The starting design is a 63-residue minibinder whose three helices lie against the strands and flanking helices of a bacterial glyoxalase/fosfomycin resistance/dioxygenase domain-containing protein.

Target sequence: MDHVAVVVNNIAESTAWYVEQCGAQVLYADDTWAFLRIGQGKLALVMAYQHPPHVAVRVDETQLNALAAQHKQPIDRHRDGTKGFYLRDPNDNVLEVICYPPTETVYTGG

Starting binder: MMTFLEILKEFFDEEFFEFLKNLASRLREAEKEGKGFPKDPKSGRAALSKVENAISLFEEVKQ

Co-folded model of the target and the binder:
Amino acid sequence: MDHVAVVVNNIAESTAWYVEQCGAQVLYADDTWAFLRIGQGKLALVMAYQHPPHVAVRVDETQLNALAAQHKQPIDRHRDGTKGFYLRDPNDNVLEVICYPPTETVYTGG
Amino acid sequence: MMTFLEILKEFFDEEFFEFLKNLASRLREAEKEGKGFPKDPKSGRAALSKVENAISLFEEVKQ
């Protein structure tokens, strides 16, 4: 597993709240989303117009390519260097399949 | 072809499940203490609801 994503109305205000109330560490942030570490897990904060709320599974590039092909989904690259795609179930639960390409993400620089 | 739930089951991990439960507990505790999401209590309830829904999905695939 990788993270859970929740919708917020203001990235900066919500980030500050999670830092103060949950001990979050900011891994990435801009005006439209933030990526936070809380304990041993990660929380994404997203604007509603950007993405629906979701859970994410972390896969390697081989798994990503196979799953995307099976589901006929394009793979999108994100601003932090990760890439992935989204699936929905019949109840509109959303799953992100995400990959961290080695040396190509903001997280590899520390 | 792996379905949505089969992918969740394949990549389930107990550490992430514990993280979700701890986050839900923290969000519930903040609501009880009157320290919920400061300017938008609907967003705070939506976050808790999404985390609880994720917990329920993992309870389903764990079985």

Helix 1 sets F4 among target L87, V94 and L95. Helix 2 runs from target M1 to W17, and helix 3 crosses target V6 and N93. Residues belong to the binder unless marked as the target's. All structures and binding effects here are computed, not measured. Each variant is compared with its parent, the best design so far, and only an improvement is carried forward.

## M1K/P38I/K50I

Should M1K/P38I/K50I be avoided? Not necessarily; predicted binding is about the same. I50 still rests on target V6 and P53 but leaves H54, while K1 keeps target Q70 and loses H71. P38 has little contact to give up.

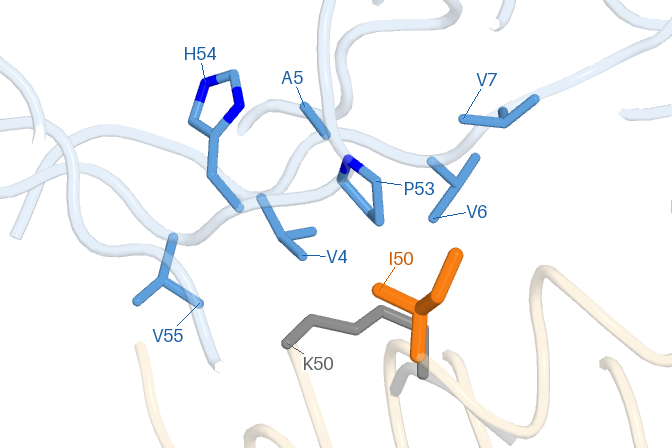
K50I near target V6, P53 and H54, with the old side chain gray, the new one orange and target residues blue. Here and below, any dashes link polar atoms that lie close in one sampled model; a bond that most other predictions lack is treated as absent in the text.

## F11Y/F16M/L23H

Is F11Y/F16M/L23H a better, worse or equivalent binder? Far worse, by prediction, with no reliable placement. In the parent, F11 lies against target V57 and V59, F16 against the target's first residues, and L23 against target L43. Polar groups at 11 and 23 may suit those greasy surfaces poorly.

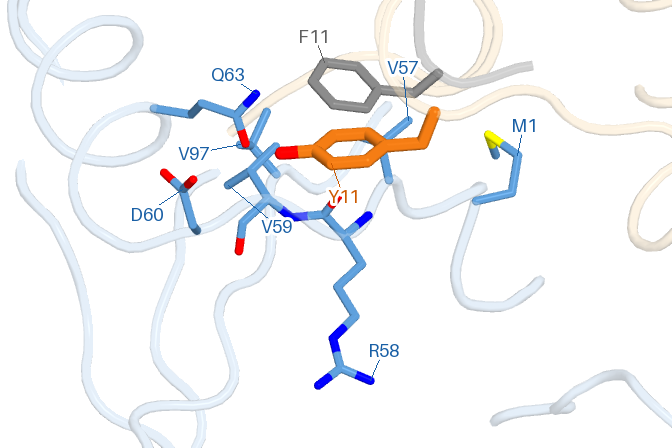
F11Y overlaid on the parent's pose, near target M1, V57 and V59.

## F12V/E15H

Is F12V/E15H affinity-enhancing, affinity-reducing or neutral? Sharply affinity-reducing in the model, which finds no convincing bound arrangement. The parent's F12 and E15 only graze target M1 and Q40, respectively, so the contacts do not explain the loss.

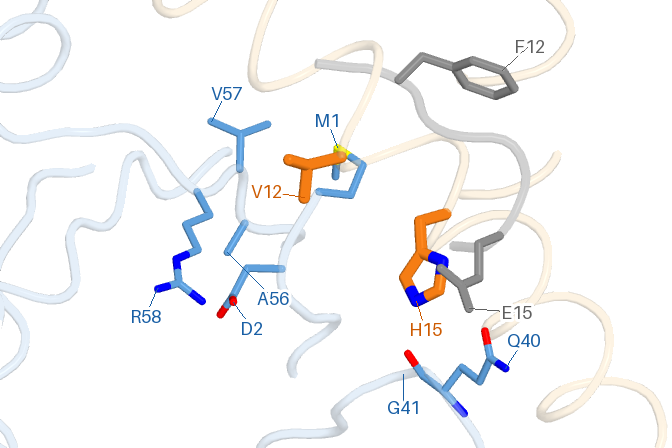
F12V/E15H overlaid on the parent's pose, near target M1 and Q40.

## A30L/P38V

Would swapping the parent for A30L/P38V improve binding? No, it is predicted to be a lateral move. The longer L30 keeps target W17 and reaches Q21, but L27 and F37 both lose target Y18. The gains and losses may cancel.

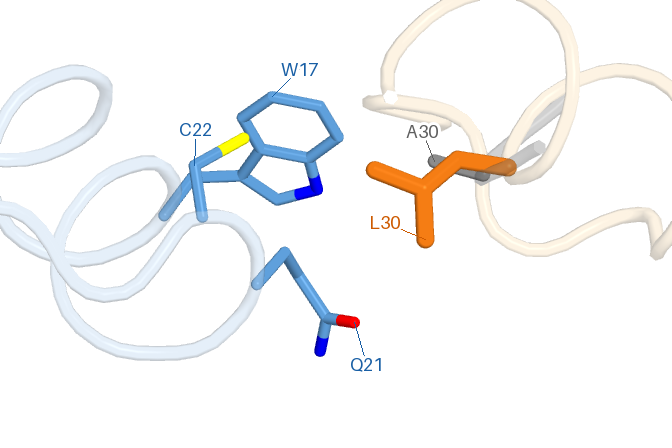
A30L beside target W17, Q21 and C22.

## L8I/F11I

Should L8I/F11I be avoided? Yes, predicted binding drops. Residue 8 shifts from target M1 to L95, and I11 retains only target V57. The hydrogen bonds from residue 11 and D13 to the backbone of target M1 both disappear, suggesting a looser hold on the target's N-terminus.

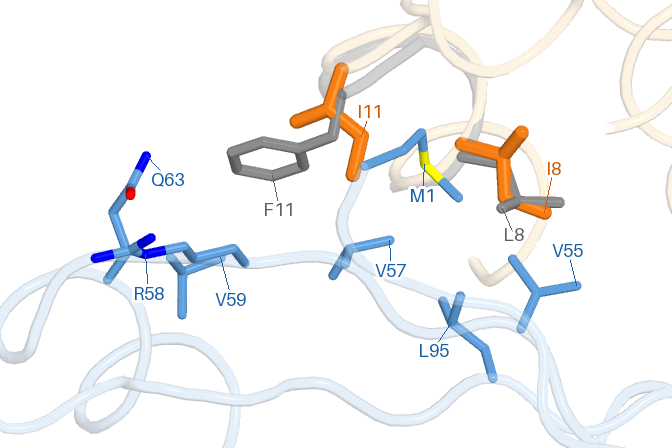
L8I/F11I near target M1, V57 and L95.

## I7D/G36M/L57Y

Does I7D/G36M/L57Y bind better, worse or about equally? Far worse, as modelled. D7 gives up isoleucine's packing against target L67 and L95, plausibly because a charge is costly to bury there. The binder's first two residues also lose packing, and Y57 leaves target N93.

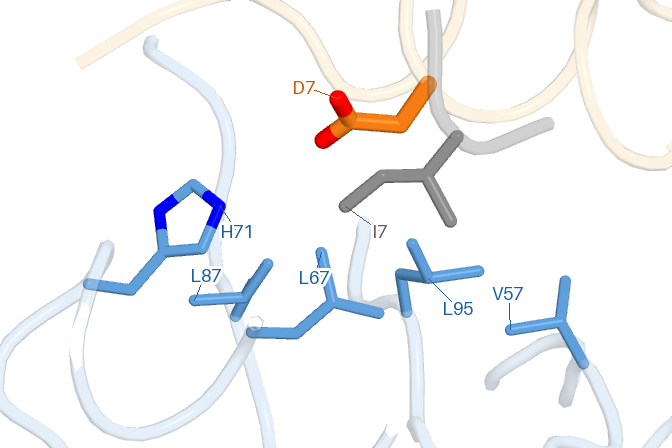
I7D near target L67, H71 and L95.

## F16N/N53L

Does F16N/N53L raise affinity, reduce it or leave it alone? It reduces predicted affinity. N16 hydrogen-bonds to the backbone of target M1, but D13 stops doing so, and the ring's contacts with target D2 and H3 vanish. L53 touches target N93 but cannot make asparagine's side-chain hydrogen bond.

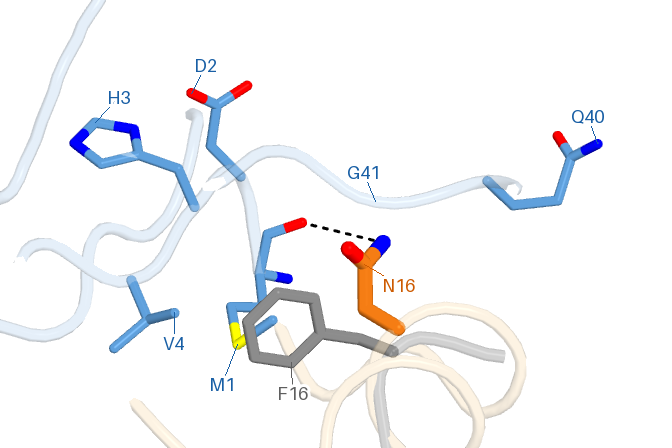
F16N beside target M1, D2 and H3.

## F16G/F19I

Would F16G/F19I improve on the parent? No, it is a large predicted setback, and its position on the target is uncertain. In the parent, F16 covers the target's N-terminus and F19 nestles among target V4, I38, G41 and K42. Removing both rings probably strips away that packing, and glycine may also weaken helix 2.

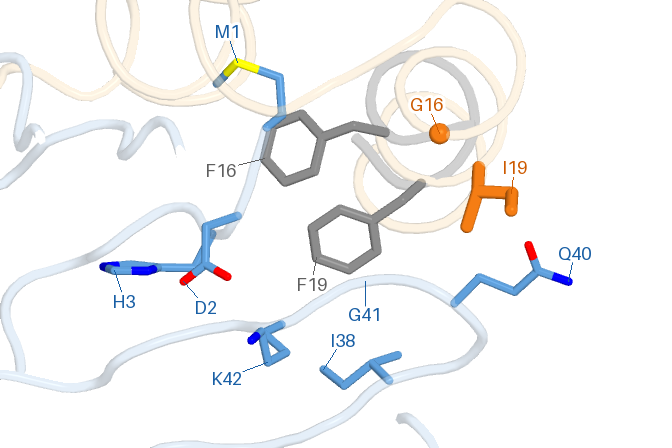
F16G/F19I overlaid on the parent's pose, near target H3, I38 and K42.

## F11N/K50M

Should F11N/K50M be avoided? No, it boosts predicted binding and becomes the parent. M50 keeps target V6, P53 and H54 and adds V4, a largely nonpolar patch that may prefer an uncharged chain. N11 loses target V59 and Q63 but preserves the backbone hydrogen bond to target M1, so a ring appears dispensable here. Neither change is tested alone.

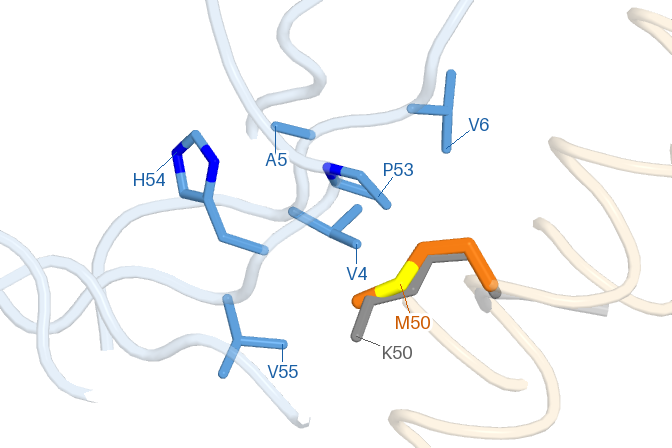
K50M among target V4, V6, P53 and H54.

## M2V/F16L/R26K

Is M2V/F16L/R26K better, worse or equivalent? It is a worse binder by prediction. V2 keeps methionine's contacts, but L16 loses target H3, and K26 lacks arginine's hydrogen bond to the backbone of target Q21. L8's packing and D13's hydrogen bond at target M1 also go.

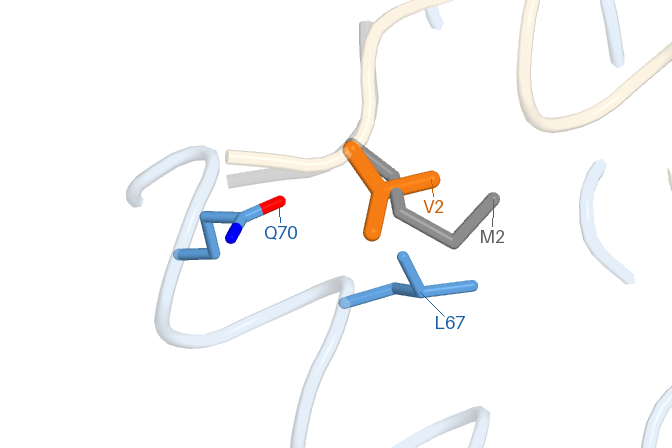
M2V beside target L67 and Q70.

## F16M/L27F

Does F16M/L27F count as affinity-enhancing, affinity-reducing or neutral? Affinity-reducing, as computed. F27 meets target W17 and Y18 as leucine does, while M16 trades target H3 for G41. Again L8 and D13 lose interactions with target M1, hinting that the F16 ring helps organize this corner.

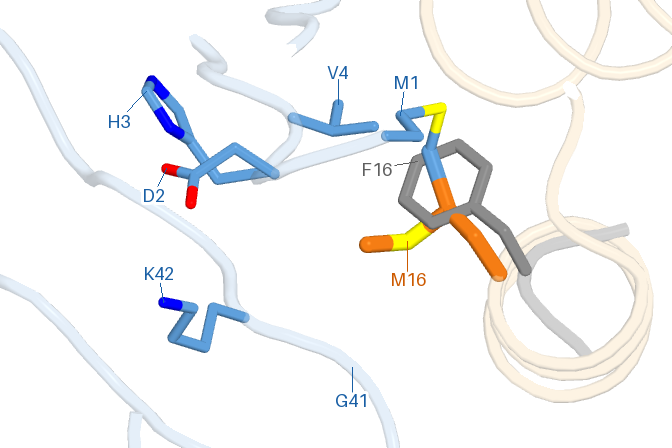
F16M near target M1, H3 and G41.

## A47N/M50W

Would replacing the parent with A47N/M50W help? No, it is a predicted setback. N47 gains hydrogen bonds to target V7 and Y18, and W50 gains one to target A5. However, residue 50 loses target V4 and V6, and S43 loses its bond to the backbone of target N9. Tryptophan may be too bulky to settle here.

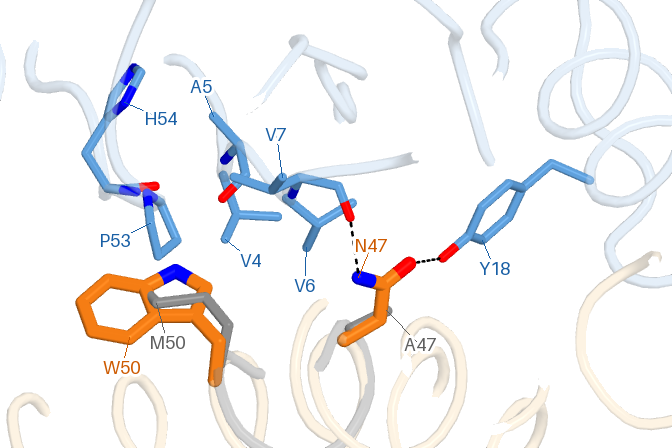
A47N/M50W near target A5, V6, V7 and Y18.

## F4Y/V51K/N53R

Is F4Y/V51K/N53R one to avoid? Yes, predicted binding falls steeply, leaving no trustworthy pose. The parent's F4 is surrounded by target L87 to D89 and N93 to L95, perhaps with no room for a hydroxyl. The new positive charges on helix 3 could also be responsible.

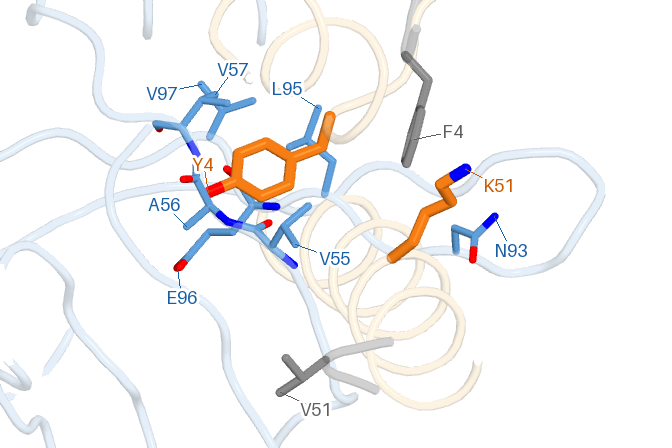
F4Y/V51K overlaid on the parent's pose, near target V55, N93 and L95.

## M1S/M50Q/A54T

Is M1S/M50Q/A54T a better, worse or equivalent binder? Better, by prediction, and it becomes the parent. Q50 gives up target V4 but keeps V6 and P53 and hydrogen-bonds to the backbone of target H54. T54 and F16 now press against target V55, while S1 keeps only target Q70. Both the new bond and the added packing may contribute.

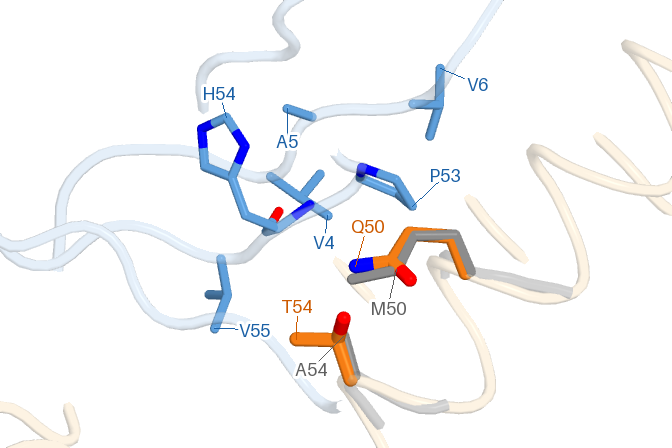
M50Q/A54T near target V6, P53, H54 and V55.

## S25A/F37Y

Is S25A/F37Y enhancing, reducing or neutral for affinity? Neutral in the model, so the parent stays. Y37 remains against target W17 and Y18, hydrogen-bonds to the latter and exchanges target S14 for V8. The bond may only repay the cost of taking the hydroxyl out of water. Residue 25 makes no lasting contact in either form.

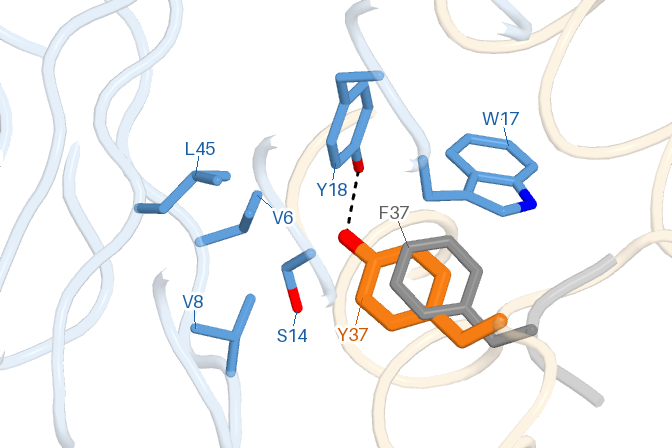
F37Y among target V8, S14, W17 and Y18.

## E15I/F19I

Would moving to E15I/F19I be an improvement? No, binding is expected to weaken. I19 leaves the site formed by target V4, I38, G41 and K42 and touches only target Q40, which residue 15 now merely brushes. The shorter, branched side chain seems unable to match the ring's reach.

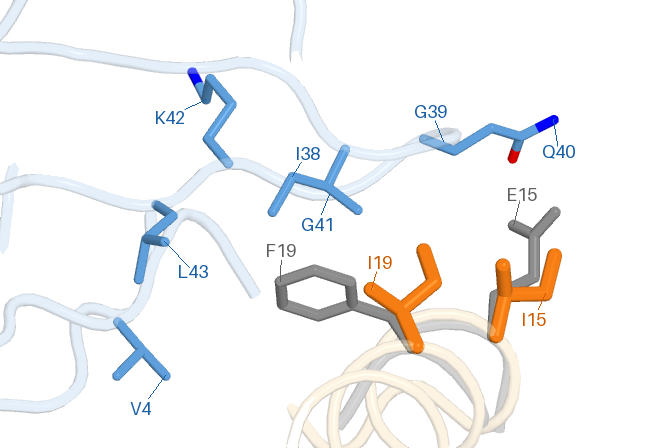
E15I/F19I near target V4, I38, Q40 and K42.

## F4P/I7A/D13H

Should F4P/I7A/D13H be avoided? Yes, modelled binding drops. P4 loses target L87 and V94, A7 loses target L67, and H13 lacks aspartate's hydrogen bond to target M1. The smaller side chains at 4 and 7 probably leave their hydrophobic patch underfilled.

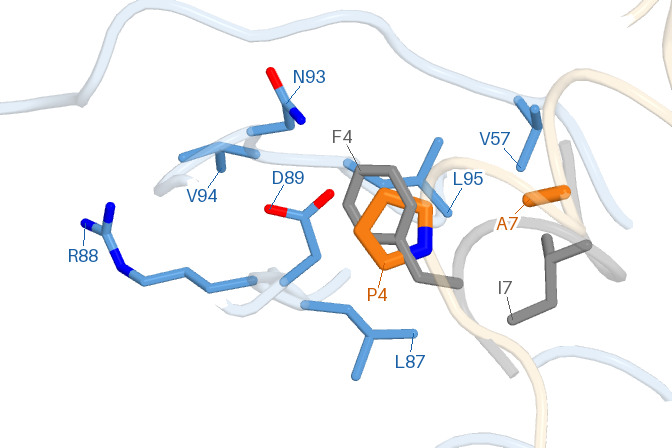
F4P/I7A near target L87, V94 and L95.

## What the target wants

The best design combines F11N/K50M with M1S/M50Q/A54T, for a net change of M1S/F11N/K50Q/A54T. It is predicted to bind far better than the start, with a confidently modelled interface.

Final binder: SMTFLEILKENFDEEFFEFLKNLASRLREAEKEGKGFPKDPKSGRAALSQVENTISLFEEVKQ

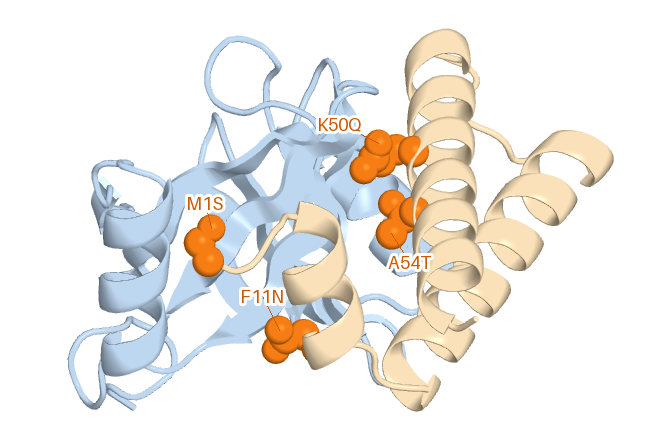
The final complex, with the target pale blue, the binder pale orange and side chains that differ from the start as orange spheres.

Because the changes come in groups, preferences at single positions are inferences. The predictions favor phenylalanine at 4, 16 and 19, a sizeable nonpolar residue at 7, and hydrophobic cover from 27 and 37 over target W17 and Y18. They also favor holding target M1 through L8, D13 and the backbone of residue 11. On helix 3, they prefer a flexible, uncharged residue at 50, with the best result pairing glutamine there with threonine at 54.

The predictions argue against replacing those three phenylalanines, putting charge at 7 or crowding 50 with tryptophan. Extra hydrogen bonds are no guarantee of a gain, particularly when existing packing or bonds are lost along the way.